Student: The target is a DUF1840 domain-containing protein from Thiomicrospira: MIRFKTKNHADVVMHDGIAQTLIKKMGASGTIPSALDHGMLVEAIEKLSKAAQQPSAQATPQQEAVNLSQRAQPLLELLEAARDNNESVMWQKTNSF

The starting binder is this nanobody, numbered sequentially along its chain: EVQLVESGGGLVQAGGSLRLFCAASGFTSDDFFTAWLRQAPGKRREWVALITSDGRTSYADSVKDRFTISRDNAKNTVSLQMNSLKPEDTAIYFCARFEFDGTTLWGQGTQVTVSS

In silico complex, binder last:
């Protein structure tokens, strides 16, 4: 499980595979642990939102039974909250919720 | 206010080594990440290496096995050992601290130039 944290929003926790996919869609390297400064969040939100709205990315779901739009929404909300509060976002591996 | 000061940058030939230092002064918290990022001319700032307060590390694929991040608890410093340097490692290297309260602190940056 990967936990995403920011100060003024509830944590977002998701499975490692989907988390790494979404992190790469934000334009980050996919490394865990990592973080984004508030100044990096505008671009990360744009890239993730664009990727989540591409139906062709979901056209071959043989290894993934995941709608990226649905899985990305909680993370997008956390990123937007951090952006709006000029705060950073951090994520790391966790064994608990 | 916590301040970060980078040092150790310079000019080095390809294949050489440098060690960067990031010294923190002022407030110390228990729950933070310290990271090194870099920015080459005309490129966006990219993530390089990160260490948690409890010592977990991560590295960008481009520097894995060549760079080592470590911290010295007694001196409140984090260092980046850079080995087998390549011209593409040329950049301004920034130290950043990501605090649990959502604050990010940045150093001024230190230039690393790797000549071929």
């Amino acid at each position: 499980m990967i936990r995403f944290k920011t100060k003024n929003h509830a944590d977002v926790v998701m499975h490692d595979g989907i988390a790494q996919t979404l992190i790469k869609k934000m334009g980050a390297s996919g490394t865990i642990p990592s973080a984004l400064d508030h100044g990096m969040l505008v671009e990360a939100i744009e890239k993730l939102s664009k990727a989540a709205q591409q139906p062709s990315a979901q056209a071959t779901p043989q290894q993934e039974a995941v709608n990226l739009s649905q899985r990305a929404q909680p993370l997008l909300e956390l990123l937007e909250a951090a952006r709006d509060n000029n705060e950073s976002v951090m994520w790391q591996k966790t064994n608990s919720f | 206010e916590v301040q970060l000061v980078e040092s150790g940058g310079g000019l080095v030939q390809a294949g050489g080594s440098l060690r960067l230092f990031c010294a923190a002064s002022g407030f110390t918290s228990d729950d933070f990440f310290t990271a090194w990022l870099r920015q080459a001319p005309g490129k966006r700032r990219e993530w390089v290496a990160l260490i948690t307060s409890d010592g977990r590390t991560s590295y960008a694929d481009s520097v894995k096995d060549r760079f080592t991040i470590s911290r010295d608890n007694a001196k409140n410093t984090v260092s980046l050992q850079m080995n087998s340097l390549k011209p593409e490692d040329t950049a301004i290297y920034f130290c950043a601290r990501f605090e649990f309260d959502g604050t990010t602190l940045w150093g001024q940056g230190t230039q690393v130039t790797v000549s071929s």

Tutor: All the structures and effects here come from computation, not from experiment.

Student: Were the binder to carry R56D, in CDR2, how would it fare against the starting design?

Tutor: Likely better. The arginine hydrogen-bonds to the target's Q92, while the aspartate gives up that bond and rests against the target's P33. Perhaps a long, positive side chain is a poor fit here, with the target's K93 nearby. This variant becomes the template, the best design so far, on which further changes are made.

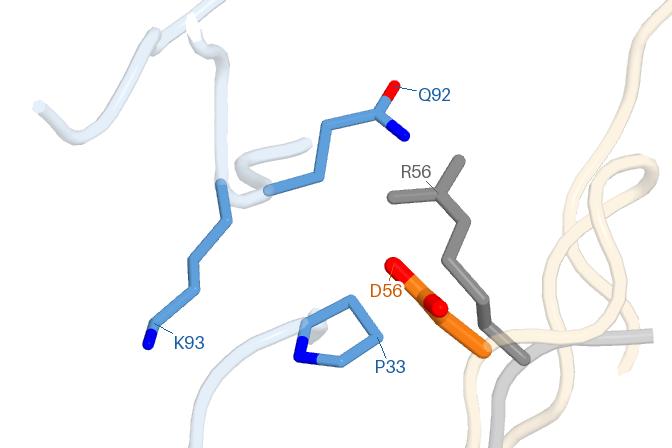
R56D with the target's P33, Q92 and K93; the old side chain is gray, the new one orange and the target's residues blue. Dashes in these pictures mark polar contacts in a single prediction; the text goes by what most predictions agree on, which may be fewer bonds.

Student: With L50K, also in CDR2, is binding tightened or loosened?

Tutor: Greatly loosened, by the look of the prediction. The leucine lies against the target's P33 and S34, and the lysine variant has no reliable docked arrangement. A charge is probably hard to accommodate in this close-packed spot. L50 stays.

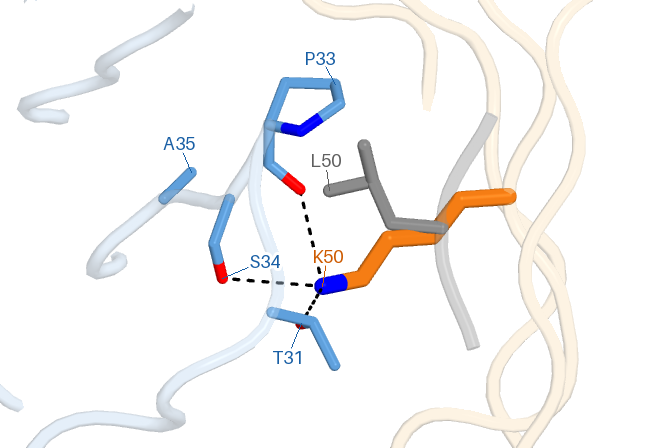
L50K beside the target's T31, P33, S34 and A35.

Student: True or false: F33Y, in CDR1, would cost the binder some of its binding.

Tutor: False; predicted binding is retained, at about the same level. The phenylalanine touches the target's P33, S34, M90, W91 and Q92. Tyrosine keeps the M90 contact and hydrogen-bonds to Q92, seemingly trading breadth for a polar bond. Elsewhere, the binder's W106 picks up the target's M40, and its F100 lets go of the target's K5. The template is unchanged.

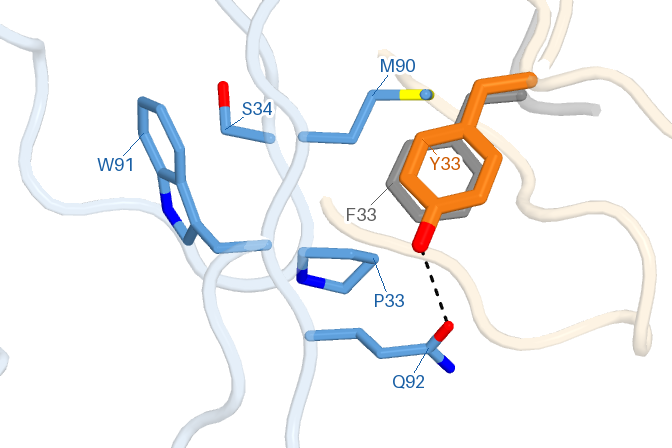
F33Y with the target's P33, S34, M90, W91 and Q92.

Student: What does D54E, in CDR2, do to affinity?

Tutor: It is predicted to leave it about where it is. Either acid only grazes the target's Q92, so the extra length appears to add nothing. The template keeps D54.

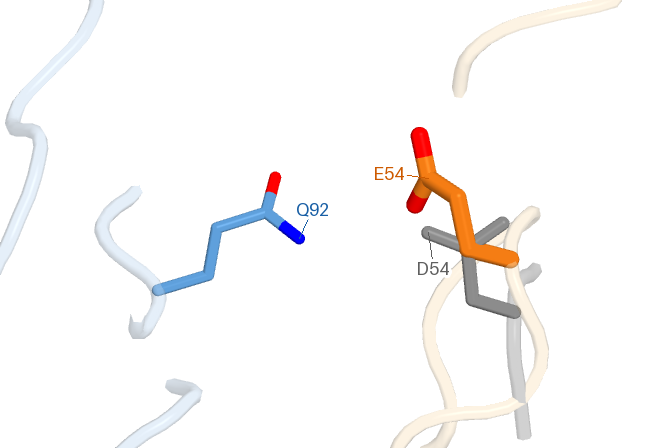
D54E near the target's Q92.

Student: After F33H, does the binder hold the target more or less avidly?

Tutor: Far less avidly, the model suggests. The phenylalanine's contacts around the target's P33 and M90 give way to a complex too uncertain to read. Since tyrosine is tolerated, histidine's ring may be too small and polar for this largely hydrophobic patch. The change is dropped.

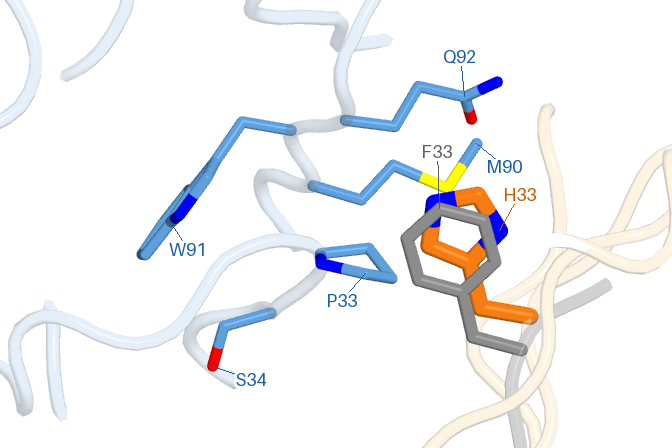
F33H with the target's P33, S34, M90, W91 and Q92.

Student: How would a variant combining F33V with the CDR3 changes E99Y and T104K fare against the template?

Tutor: Likely much worse, and no dependable binding mode emerges. Valine removes the ring that covers the target's M90. Lysine replaces a threonine that sits against the target's D37 and hydrogen-bonds to it, and although opposite charges attract, lysine may be too long there. The binder's E99 only skims the target's S88 and M90. The blame cannot be divided among the three, and none is kept.

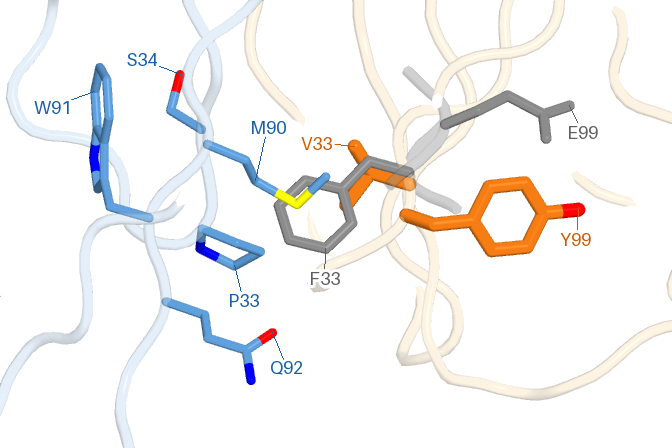
F33V and E99Y with the target's P33, S34, M90, W91 and Q92.

Student: Does D56N tighten or loosen binding?

Tutor: Seemingly neither, in the prediction. Asparagine touches the target's P33 more lightly than aspartate does, while the binder's W47 and W106 gain contacts with the target's T31 and M40, respectively. That suggests the earlier gain owes more to losing arginine than to adding negative charge. D56 remains.

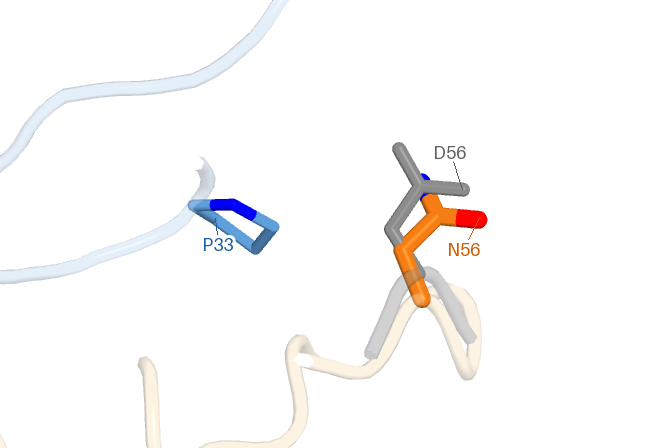
D56N next to the target's P33.

Student: True or false: L50D would cost the binder some binding.

Tutor: True; a great deal of predicted binding is lost. The leucine's fit against the target's P33 and S34 is gone, and the binder cannot be placed with any certainty. With both charges faring badly, this position appears to need a nonpolar side chain. The template keeps its leucine.

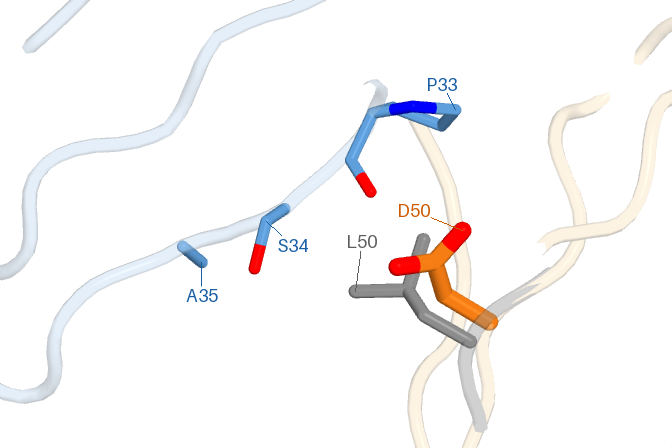
L50D beside the target's P33, S34 and A35.

Student: What does T103S, in CDR3, do to affinity?

Tutor: Expected affinity hardly moves. Threonine and serine both just brush the target's S88, so the missing methyl group probably does little at the interface. The template stands.

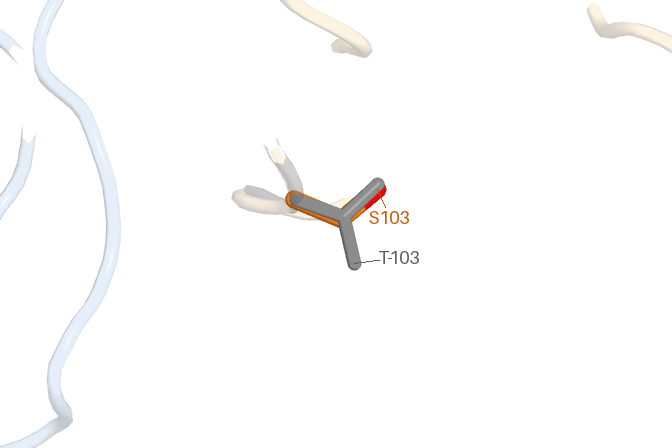
T103S, with no target residue close enough to be drawn.

Student: After E99T, does the binder bind more or less avidly?

Tutor: Apparently neither; modelled binding looks unchanged. Threonine, like glutamate, makes only glancing contact with the target's S88 and M90, so the charge seems dispensable. This change is not adopted.

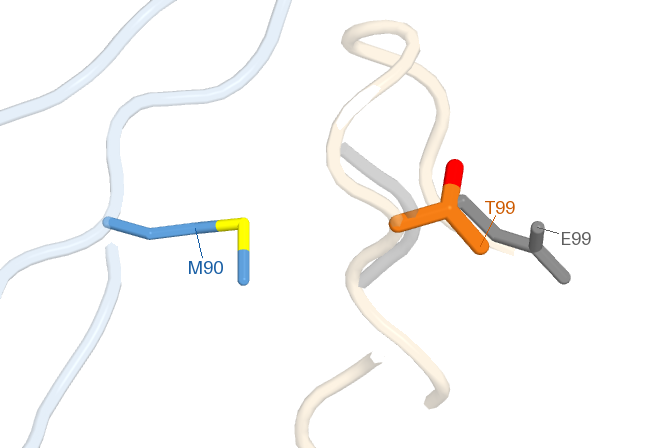
E99T near the target's M90.

Student: Were the binder to carry F33Y, T103S and the CDR2 change S53D together, how would it compare with the template?

Tutor: Likely much better. The tyrosine again trades phenylalanine's broad contacts for packing on the target's M90 and a hydrogen bond to its Q92. The binder's D53 just reaches Q92, where serine has no lasting contact, and its S103 still brushes the target's S88. The binder's F98 and W106 also gain contacts with the target's L36 and M40, respectively.

F33Y and T103S are each neutral alone, which points to S53D or to the combination, but no variant isolates S53D. All three enter the template.

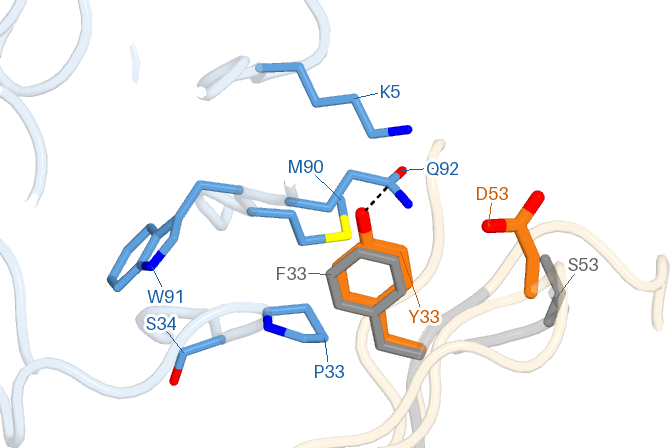
F33Y and S53D with the target's K5, P33, S34, M90, W91 and Q92.

Student: With E99M, is binding tightened or loosened?

Tutor: Tightened, according to the model. Methionine skims the target's S88 and M90 just as glutamate does, so its own contacts don't explain the gain. The binder's framework residue W47 now meets the target's M40, which hints at an indirect shift in fit. M99 joins the template.

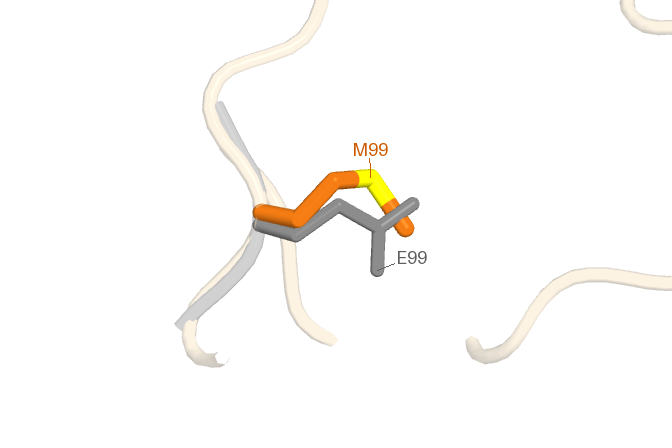
E99M, with no target residue near enough to be shown.

Student: True or false: T34A, in the binder's CDR1, would weaken binding.

Tutor: False; it is predicted to gain binding. Neither threonine nor alanine makes a persistent contact with the target, but the binder's neighboring Y33 now packs against the target's Q92. The smaller side chain may let that ring settle differently. A34 is carried forward.

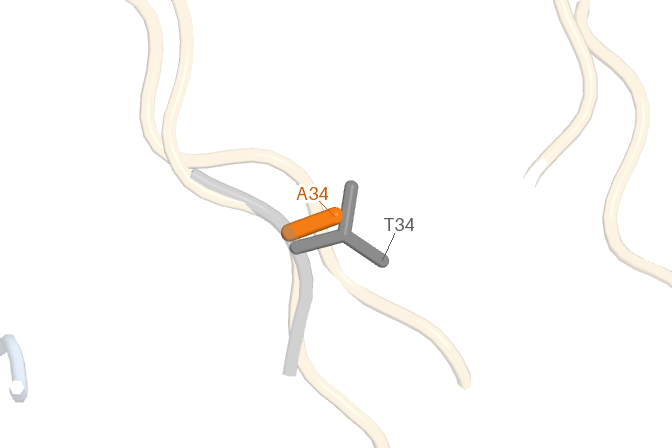
The binder's T34A, with no target residue within drawing range.

Student: What do D56V, S58Q and Y59T, all in CDR2, do to affinity?

Tutor: They sharply reduce predicted affinity. The binder's S58 sits against the target's P33 and hydrogen-bonds to its backbone; glutamine loses both interactions and leans on the target's T31 instead. Valine keeps aspartate's contact with P33, and threonine loses tyrosine's faint touch on T31. The missing backbone bond is a plausible cause, though it is not isolated. The template stays as it is.

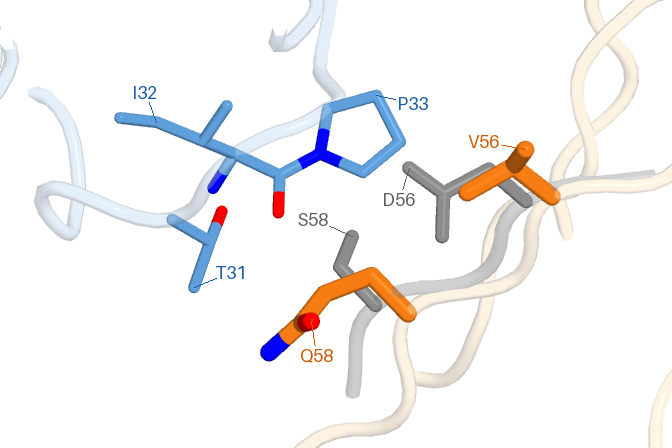
S58Q and D56V with the target's T31, I32 and P33.

Student: After S58Y, Y59L and the CDR3 change D101Y, does the binder bind more or less avidly?

Tutor: Much less avidly, it seems from the model. The binder's Y58 lies on the target's T31 and P33 but lacks serine's hydrogen bond, and its L59 has no stable contact. Its Y101 has none either, whereas D101 makes a backbone hydrogen bond to the target's K7.

CDR3 appears to shift, too. The binder's G102 loses its backbone-to-backbone bond with the target's S88, which the binder's F98 and T104 now engage instead. The binder's W106 also loses its bond to the target's D37, and its W47 leaves the target's M40. No one change can be singled out, and all are discarded.

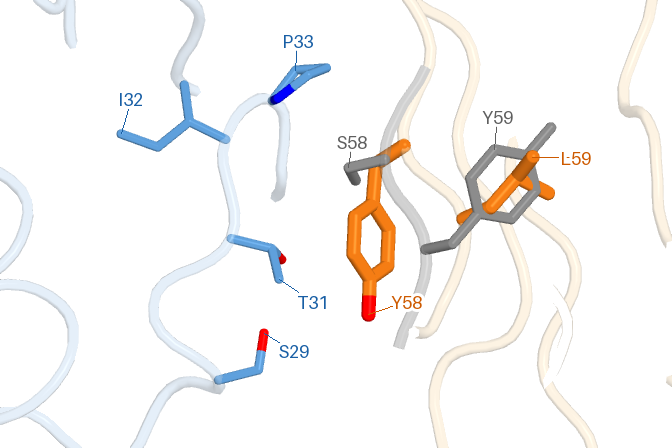
S58Y and Y59L with the target's S29, T31, I32 and P33.

Student: How would D54P, D56T and D101Q together fare against the template?

Tutor: Likely far worse. In this template the binder's D54 hydrogen-bonds to the target's Q92, and proline loses that contact. Threonine still rests on the target's P33, while glutamine lies against the target's K7 without the backbone bond that D101 makes.

The binder's F100 gains the target's T6 and K7, and its T104 bonds to the target's S88. However, the binder's Y33 and F98 lose their packing on the target's Q92 and M90, respectively, and its G102 again loses the S88 bond. Both variants replacing D101 show that last loss, so this aspartate may help shape the loop, although it never changes alone. Nothing is carried forward.

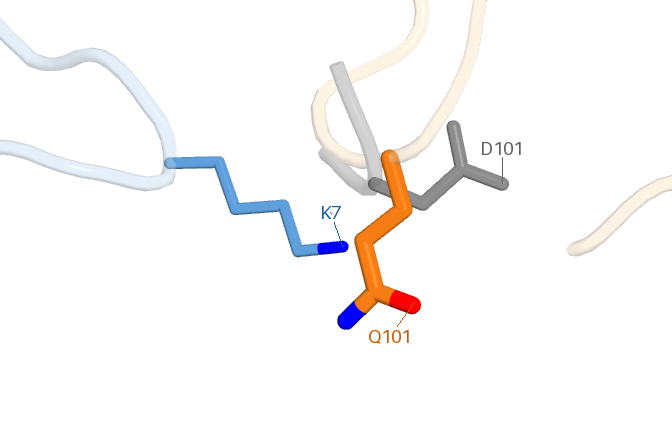
D101Q beside the target's K7.

Student: With F98R, in CDR3, is binding tightened or loosened?

Tutor: Severely loosened, by the look of the prediction. The phenylalanine spans the target's A35, L36, D37 and M90, and with arginine no credible complex is found. Arginine could in principle pair with D37, but the patch is mostly nonpolar and probably favors the ring. F98 stays.

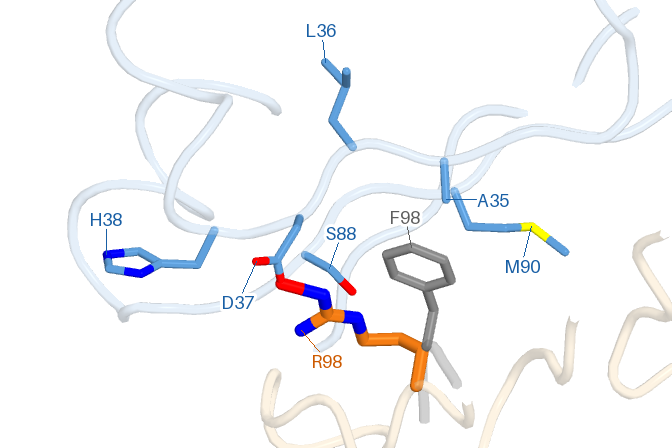
F98R with the target's A35, L36, D37, H38, S88 and M90.

Student: Which design is best overall?

Tutor: The template carrying F33Y, T34A, S53D, R56D, E99M and T103S. It is predicted to bind far better than the starting design, with a confidently modelled interface. Its sequence is: EVQLVESGGGLVQAGGSLRLFCAASGFTSDDFYAAWLRQAPGKRREWVALITDDGDTSYADSVKDRFTISRDNAKNTVSLQMNSLKPEDTAIYFCARFMFDGSTLWGQGTQVTVSS

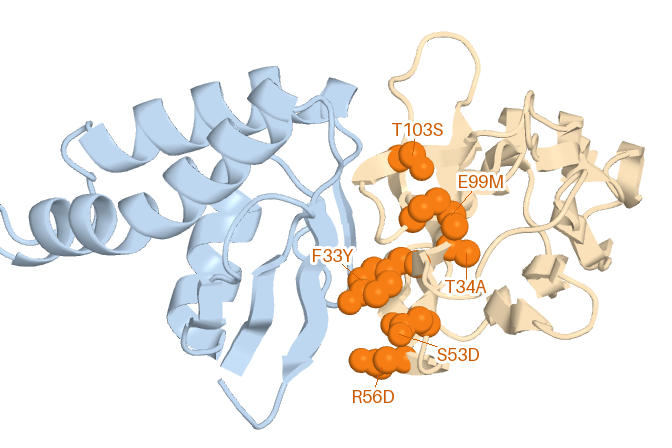
The whole final complex, with the target pale blue, the binder pale orange and the side chains that differ from the start as orange spheres.

Student: What does this target want from a binder?

Tutor: The predictions favor a hydrophobic center: phenylalanine at binder position 98 over the target's A35 to D37 and M90, phenylalanine or tyrosine at 33 against the target's M90 and Q92, and leucine at 50 on the target's P33 and S34.

Around it, they favor keeping the hydrogen bonds from the binder's S58, D54, D101 and G102 to the target's P33, Q92, K7 and S88, respectively, and from its T104 and W106 to the target's D37. That evidence is weaker, since it comes from combined changes and modelled contacts. The binder's R44 also forms a salt bridge with the target's E43, and its W47, T52 and F100 add packing, but none of these is ever varied.

At the binder's margins, the predictions prefer a short polar residue at 56, methionine at 99 and alanine at 34, with D53 as part of a favorable combination. They disfavor charge at 50, arginine at 56 or 98, histidine at 33 and, more tentatively, larger residues at 58 or the loss of D101.